# Shaping a nanobody against a PqqD family chaperone

A glutamate near the end of a helix offers an acidic handle on this target, beside a stretch of leucines and valines. The protein is an HPr-rel-A system PqqD family peptide chaperone from Massilia, possibly just one domain of it, and the binder is a nanobody. All structures and outcomes here come from a prediction model, so real binding may differ.

Target sequence: MWQVIPGQSLAARQWDDELVVFNSLSGATHLLGLGATLLLGVLQEGPADESTLAAALHAEFALDAAEIGAQLPHMLARLAKLELIQPCPCSAV

Starting nanobody: QVQLQESGGGLVQPGGSLRLSCAASGSWEDIWSMGWYRQPPGKQREWVATILSNGRTNYADSVKGRFAISRDNAKNTVYLQMNDLKPEDTAVYYCNAYYGVGRSWGQGTQVTVSS

Structure prediction before any mutation:
């Protein structure tokens, strides 16, 4: 389970196939690919597991399960390193 | 922020056609993807089709060859042309959009394929 970091406000502007993302909480600016941006869009709606995120990547980018399995862990790790997302211990309903 | 409104749903006979529309209001230029999902009666919402701002399209296998997604940037609208409709296509159809780092959903429009 993953979630966005609480209390941040993200502003974005599209530039070709990438987005320039400004985080008002940290003051940081990031250049993100559409895949990473998709993950943020899903997680803004609430915490999600990797299967939910993988399904979204498949729908938007026609990636198969092997491509997603190879890329999704690295995309999540990068977003976490940028302090945009964090692990969620909130799997209990 | 982006608001979405679907229209064009209705009752149609098997083999018939419908065109759904999804009008976007707000920051159209921030939208980088729009698409359609559907929720059949008693089932989970499932992906149908996607169109990216660069024009690339993608379809679920169950609709490939029968459905066509397109966009009209002048009207801030995405269309789903549904041909050769089958009873299995009966569902509430939802438009979605990715814009900036967010995602929005429409309210849904009912499509019923029945003789």
């Amino acid at each position: 389970m993953w979630q966005v970091i609480p209390g941040q406000s993200l502003a974005a502007r599209q530039w070709d196939d990438e987005l320039v993302v400004f985080n008002s909480l940290s003051g940081a600016t990031h250049l993100l690919g559409l895949g990473a941006t998709l993950l943020l869009g899903v997680l803004q709606e609430g915490p999600a597991d990797e299967s939910t995120l993988a399904a979204a990547l498949h729908a938007e980018f026609a990636l198969d399960a092997a491509e997603i399995g190879a890329q999704l862990p690295h995309m999540l790790a990068r977003l976490a390193k940028l302090e945009l997302i964090q692990p969620c211990p909130c799997s209990a309903v | 922020q982006v608001q979405l409104q679907e229209s064009g749903g209705g009752l149609v006979q098997p083999g018939g056609s419908l065109r759904l529309s999804c009008a976007a209001s707000g920051s159209w230029e921030d939208i980088w993807s729009m698409g359609w999902y559907r929720q059949p009666p008693g089932k989970q919402r499932e992906w149908v089709a996607t169109i990216l701002s660069n024009g690339r399209t993608n379809y679920a296998d169950s609709v490939k060859g029968r459905f066509a997604i397109s966009r009209d940037n002048a009207k801030n609208t995405v269309y789903l042309q549904m041909n050769d409709l089958k009873p299995e296509d009966t569902a509430v159809y939802y438009c979605n959009a990715y814009y900036g780092v967010g995602r929005s959903w429409g309210q849904g429009t009912q499509v019923t394929v029945s003789s």

Numbering runs sequentially along each chain and follows no antibody scheme. At the start, the nanobody's CDR1 loop lays Trp32 against target leucines, while Ser33 hydrogen-bonds to that glutamate, Glu60. In CDR2, Thr50 and Asn58 bond to the target backbone around Ala59. CDR3 brings Tyr98 against the target's Leu38, Val101 near its Leu40, and Arg103 into a salt bridge with its Glu45. Each candidate is built on the best design so far and compared with it, and substitutions always refer to the nanobody.

1. What does Trp32→Leu do in CDR1? Predicted binding is reduced. Tryptophan spans the target's Leu19, Leu34, Thr37 and Leu38, whereas leucine gains Gln14 but gives up Thr37 and Leu38. The nanobody's Asn58 also shifts its backbone bonds. The smaller side chain probably covers too little of this hydrophobic patch, so tryptophan stays.

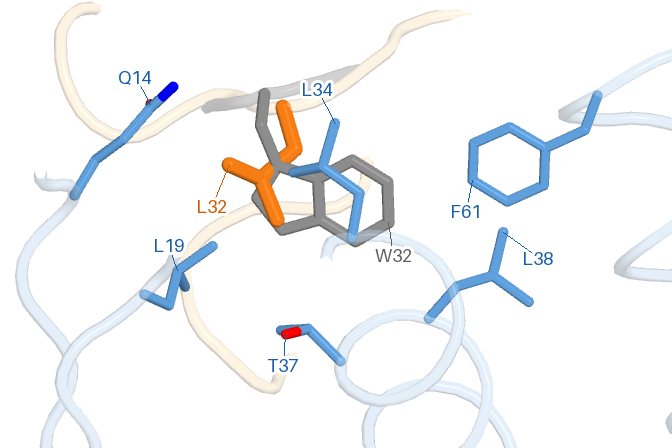
Trp32→Leu near target Leu19, Leu34, Thr37 and Leu38, with the old side chain gray, the new one orange and target residues blue. Only one of the repeated predictions is pictured each time, with dashes for its possible hydrogen bonds; the discussion ignores those that don't recur across predictions.

2. How do Ser53→Phe in CDR2 and Tyr98→Asp in CDR3 fare together? The predicted effect is strongly negative, and the model cannot place the nanobody reliably. Ser53 only grazes the target's Gln14, but Tyr98 rests against Leu38 and Glu60. Aspartate would remove that ring and put negative charge near a glutamate, a plausible cause, though the phenylalanine may contribute.

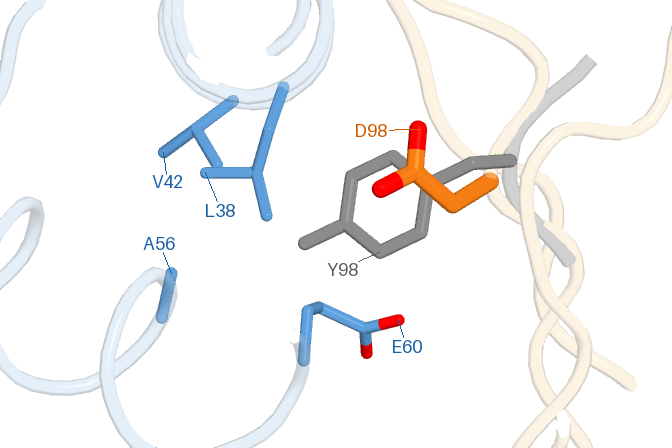
Tyr98→Asp, overlaid on the earlier design's pose, near target Leu38 and Glu60.

3. What comes of Asn96→Ser with Gly100→Ile, both in CDR3? This is a much poorer predicted binder, with no dependable docked structure. Asn96 lightly brushes the target's Glu60, and Gly100 does the same at Ala12, Leu19 and Thr37. Such faint contacts do not explain the loss, although a changed loop shape might.

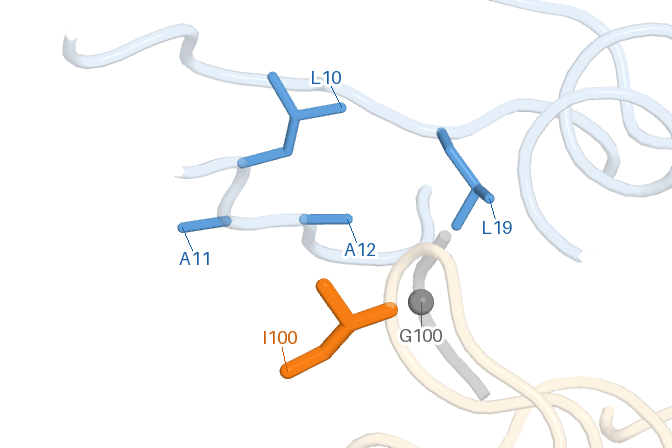
Gly100→Ile near target Leu10, Ala12 and Leu19.

4. How does Ile31→Thr in CDR1 combine with Val101→Leu in CDR3? Predicted binding falls. Position 31 goes from no lasting contact to skimming the target's Gln14. Leucine at 101 adds Ala12 and Leu19 to its hydrophobic neighbors, but loses Thr37 and the backbone hydrogen bonds to Gly41 and Gln44. Those losses may outweigh the added packing.

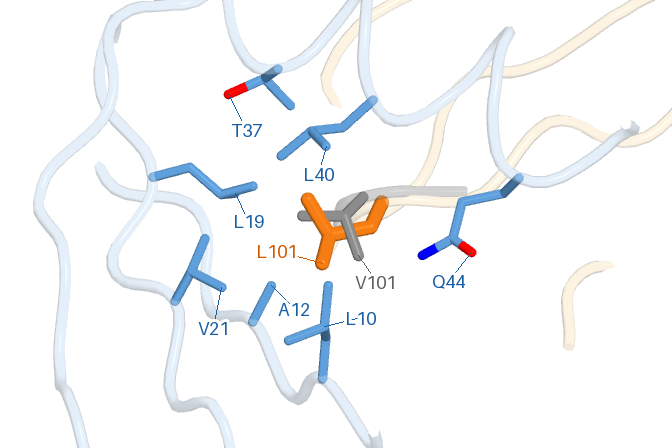
Val101→Leu near target Leu10, Ala12, Leu19, Thr37 and Gln44.

5. What happens with Arg56→Lys in CDR2 and Gly102→Gln in CDR3? Predicted binding is improved, and this becomes the best design so far. Lysine gives up arginine's faint contact with the target's Phe61 and Ala62. Glutamine stays near Gly41 and also brushes Leu10 and Gln44. These marginal changes offer no clear explanation, and both substitutions carry forward.

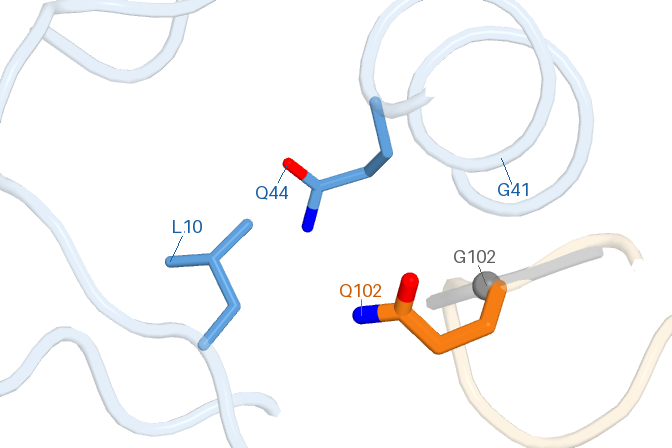
Gly102→Gln near target Leu10, Gly41 and Gln44.

6. What is the effect of Leu52→Phe in CDR2? The candidate is a poorer predicted binder. Leucine only grazes the target's Glu60, while the ring presses against both Glu60 and Phe61. However, the nanobody's Trp32 loses Phe61, and its Thr50 loses the bond to the Ala59 backbone. The extra bulk seems to displace useful neighbors, and leucine is retained.

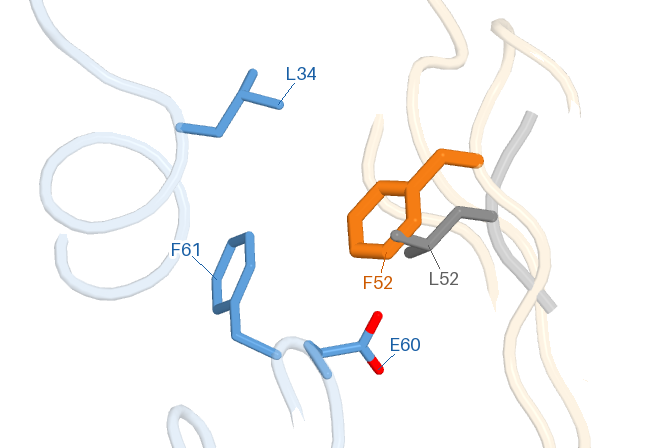
Leu52→Phe near target Leu34, Glu60 and Phe61.

7. Where do Val101→Leu and Arg103→Asn take CDR3? Predicted binding drops sharply, and the nanobody's position becomes uncertain. Beforehand, Val101 nestles among the target's Leu10, Val21, Thr37 and Leu40, and Arg103 pairs with Glu45. Short, neutral asparagine cannot form that salt bridge, which may compound any cost of the leucine.

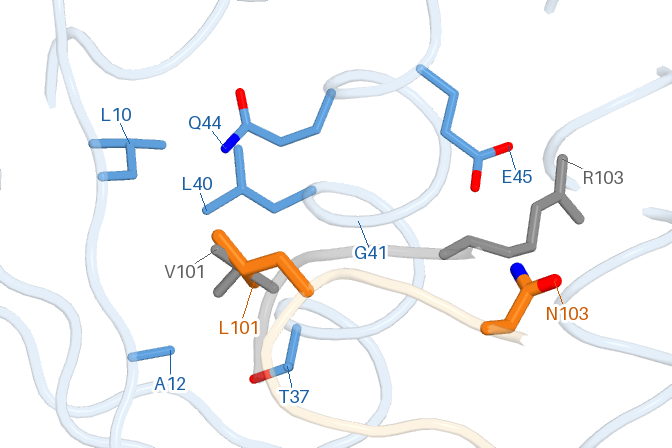
Val101→Leu and Arg103→Asn near target Leu10, Leu40 and Glu45.

8. What follows from Trp32→Glu in CDR1 and Gly100→His in CDR3? The predicted effect is negative. Of tryptophan's target partners, Leu34, Thr37, Leu38 and Phe61, glutamate keeps only Leu34. Histidine makes firmer contact with Ala12 and Leu19 than glycine does. Trading a broad ring for a charge on a hydrophobic patch probably cancels any benefit from that.

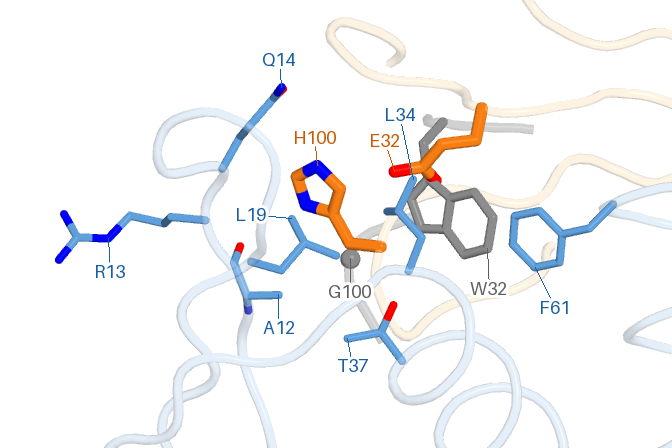
Trp32→Glu and Gly100→His near target Ala12, Leu19, Leu34 and Phe61.

9. How does Tyr98→Trp play out in CDR3? It gives a better predicted binder and is carried forward. Tyrosine lies against the target's Leu38 and Glu60. Tryptophan keeps Leu38, extends along the helix to Gly41 and Val42, and hydrogen-bonds to Glu60. Its broad ring and NH donor appear to suit a spot where hydrophobic surface meets an acid, even though some packing elsewhere is lost.

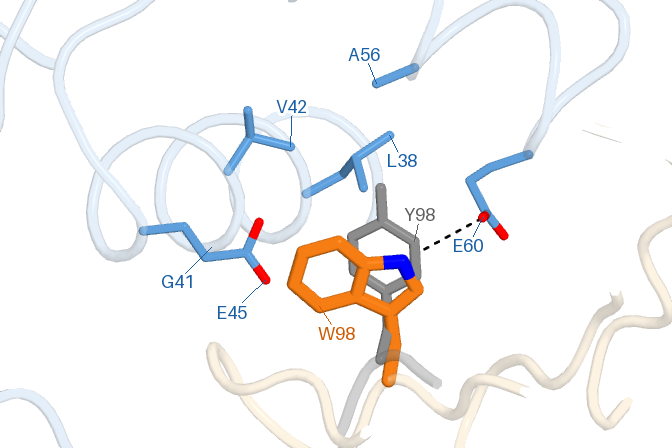
Tyr98→Trp near target Leu38, Gly41, Val42 and Glu60.

10. What do Gly100→Leu and Gln102→Ser do to CDR3? Predicted binding improves, making this the best design so far. Where glycine hardly reaches the target, leucine settles against the strand residues Ala12, Arg13 and Leu19. Serine drops glutamine's light touch on Gln44. The new hydrophobic cover is the likelier explanation, but the two substitutions are not tested separately.

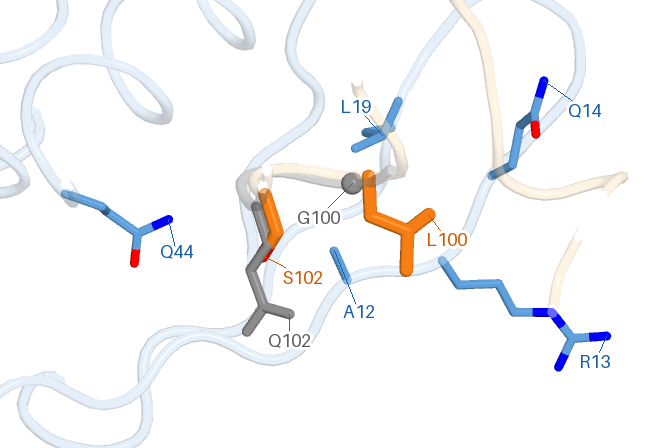
Gly100→Leu and Gln102→Ser near target Ala12, Arg13, Leu19 and Gln44.

11. What results from Met34→Thr in CDR1 with Trp98→Asn in CDR3? Predicted binding is greatly reduced. Neither side chain at 34 engages the target consistently. Asparagine at 98 preserves the hydrogen bond to Glu60 but abandons Leu38, Gly41 and Val42. This suggests that the bond alone is not enough, though threonine could also disturb the nanobody internally.

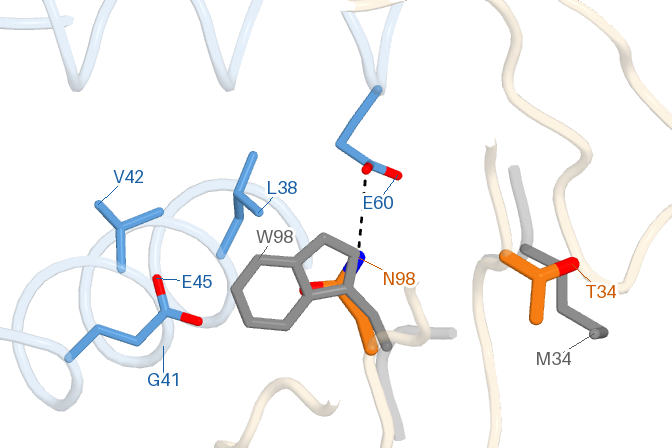
Trp98→Asn and Met34→Thr, with target Leu38, Gly41, Val42 and Glu60.

12. How does Leu52→Asn in CDR2 pair with Val101→Trp in CDR3? The result is a far poorer predicted binder. Leu52 now leans on the target's Phe61, a contact that asparagine loses. Tryptophan spreads over Leu10, Ala11, Ala12, Leu19, Val21 and Leu40, but valine's backbone bond to Gln44 disappears. Either loss could matter, and the wider contact does not compensate.

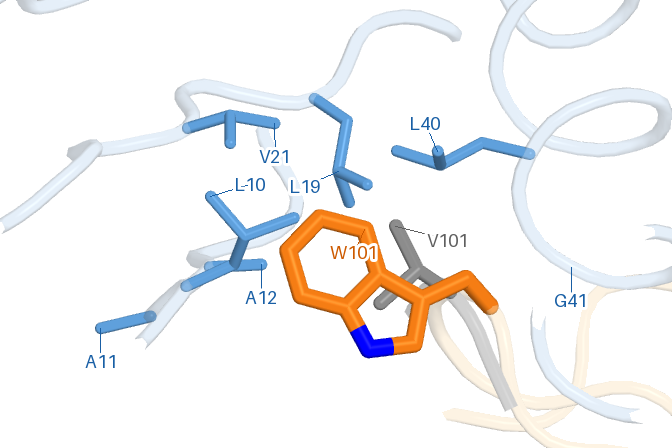
Val101→Trp near target Leu10, Ala12, Leu19, Val21 and Leu40.

13. What if CDR3 takes Trp98→Asn and Leu100→Gly? The predicted effect is heavily negative. Asparagine still bonds to the target's Glu60 but leaves Leu38, Gly41 and Val42, and glycine gives up Ala12, Arg13 and Leu19. The nanobody's Thr50 also loses its bond to Ala59. The loop probably suffers from shedding hydrophobic cover on both helix and strands.

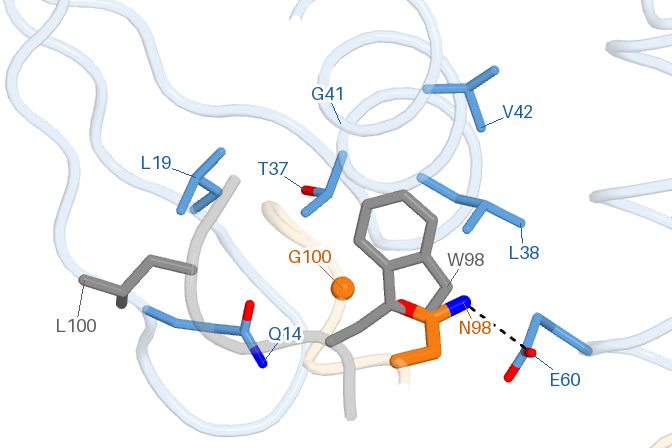
Trp98→Asn and Leu100→Gly near target Leu19, Leu38, Val42 and Glu60.

14. How do Leu100→Thr and Arg103→Phe fare in CDR3? Predicted binding falls steeply, and no trustworthy complex emerges. Threonine is shorter and more polar than the leucine covering the target's Ala12, Arg13 and Leu19, while phenylalanine has no charge to offer Glu45. Either could be responsible.

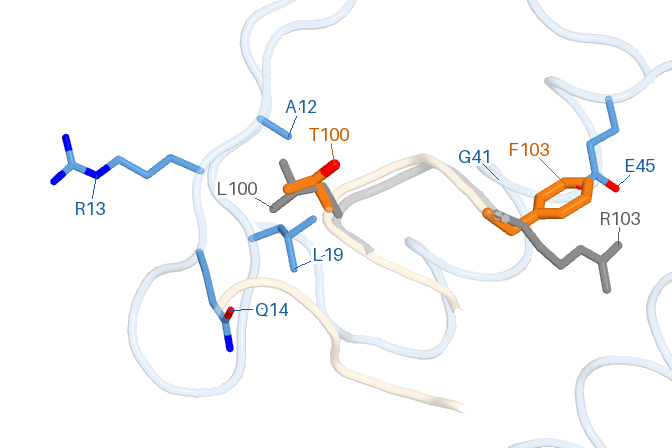
Leu100→Thr and Arg103→Phe, overlaid on the earlier design's pose, near target Ala12, Leu19 and Glu45.

15. What about Leu52→Ser in CDR2 with Trp98→Phe in CDR3? This candidate is a much poorer predicted binder, and its placement is unresolved. Serine offers little surface to the target's Phe61. Phenylalanine remains aromatic, but is smaller than tryptophan and cannot donate a hydrogen bond to Glu60. Both sites may therefore weaken at once.

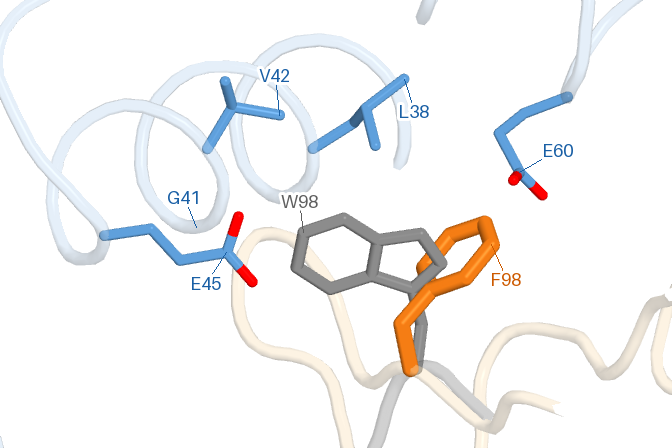
Trp98→Phe, overlaid on the earlier design's pose, near target Leu38, Val42 and Glu60.

16. What is the outcome of Asn58→Arg in CDR2 and Arg103→Lys in CDR3? Predicted binding is much reduced, with no convincing docking arrangement. Asn58 bonds to the backbone of the target's His58 and Ala59 and touches Ala62, a close fit that long arginine may not reproduce. Lysine keeps a positive charge for Glu45, but that does not preserve the interface in this pairing.

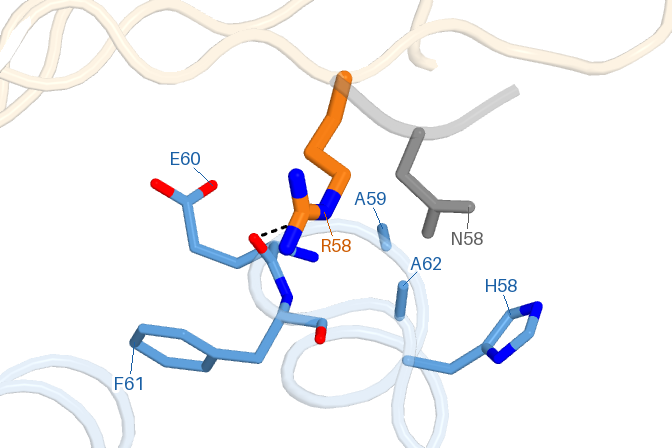
Asn58→Arg near target His58, Ala59 and Ala62.

17. What do Thr50→Tyr in CDR2 and Arg103→Trp in CDR3 bring? The predicted effect is strongly negative, and the model leaves the binding geometry in doubt. Compact Thr50 bonds to the target's Ala59 backbone and sits against Glu60, where tyrosine may not fit. Tryptophan, meanwhile, cannot replace arginine's salt bridge to Glu45.

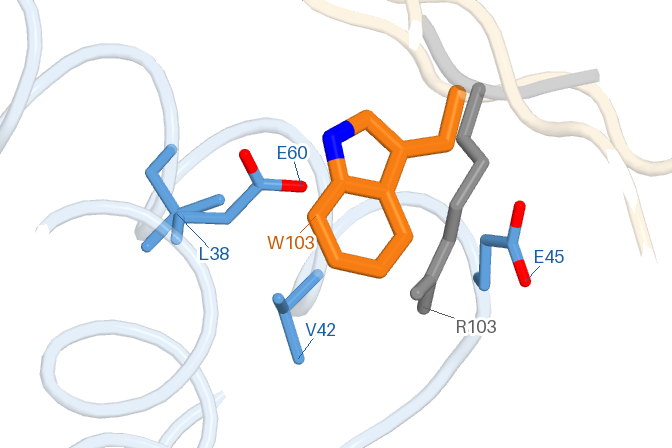
Arg103→Trp near target Val42, Glu45 and Glu60.

18. How does CDR3 respond to Leu100→Val and Arg103→Asn? Predicted binding declines sharply, again without a reliable complex. Valine may not reach the target's Ala12, Arg13 and Leu19 as leucine does, and asparagine removes the charge facing Glu45. The result resembles the other replacements of Arg103, although each comes with a second substitution.

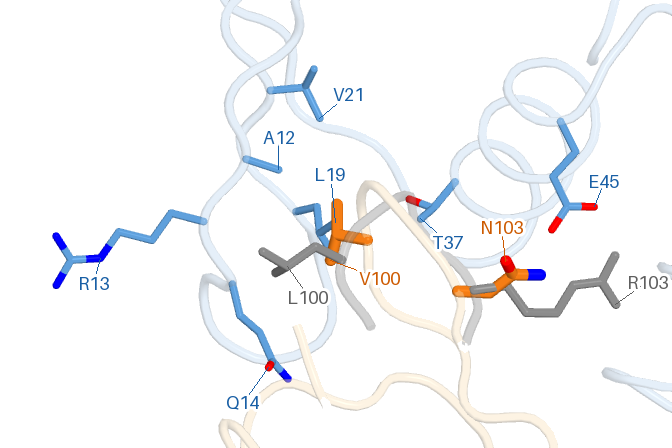
Leu100→Val and Arg103→Asn, overlaid on the earlier design's pose, near target Ala12, Leu19 and Glu45.

19. What comes of Ser33→Gly in CDR1 with Val101→Ile in CDR3? It makes a far poorer predicted binder. Isoleucine keeps the backbone bond to the target's Gln44 and adds contact with Leu10 and Ala12. Glycine, lacking a hydroxyl, loses the hydrogen bond to Glu60. That is the more visible cost, though isoleucine cannot be cleared.

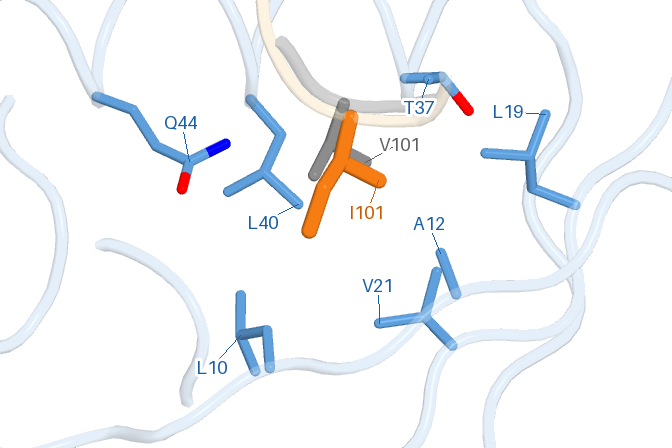
Val101→Ile near target Leu10, Ala12 and Gln44.

The best design overall is candidate 10, which differs from the start by Arg56→Lys, Tyr98→Trp, Gly100→Leu and Gly102→Ser. Its predicted binding is greatly improved, with moderate confidence in the modelled interface.

Final nanobody: QVQLQESGGGLVQPGGSLRLSCAASGSWEDIWSMGWYRQPPGKQREWVATILSNGKTNYADSVKGRFAISRDNAKNTVYLQMNDLKPEDTAVYYCNAWYLVSRSWGQGTQVTVSS

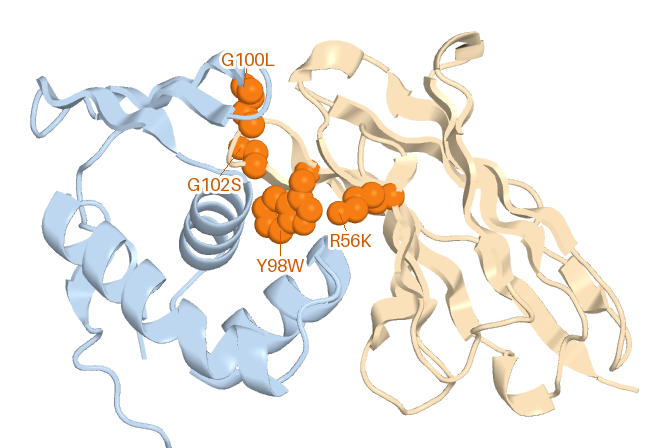
The final complex, with the target pale blue, the nanobody pale orange and side chains that differ from the start as orange spheres.

For this target, the predictions favor broad hydrophobic cover framed by polar contacts. The clearest evidence, from single substitutions, supports tryptophan at nanobody position 32, over the target's Leu34, Thr37, Leu38 and Phe61, and at 98, where it covers Leu38, Gly41 and Val42 while bonding to Glu60. Leucine is preferred to phenylalanine at 52, beside the target's Phe61.

Paired substitutions give more tentative guidance. They favor leucine at 100 against the target's strands, valine at 101 with its backbone bonded to Gln44, and arginine at 103 facing Glu45. They also support compact hydrogen-bonding side chains: Ser33 for the target's Glu60, and Thr50 and Asn58 for the backbone around Ala59. The predictions argue against small or acidic side chains in place of either tryptophan, against losing the salt bridge, and against extra bulk at 52 or 101, where added contacts accompany poorer predicted binding.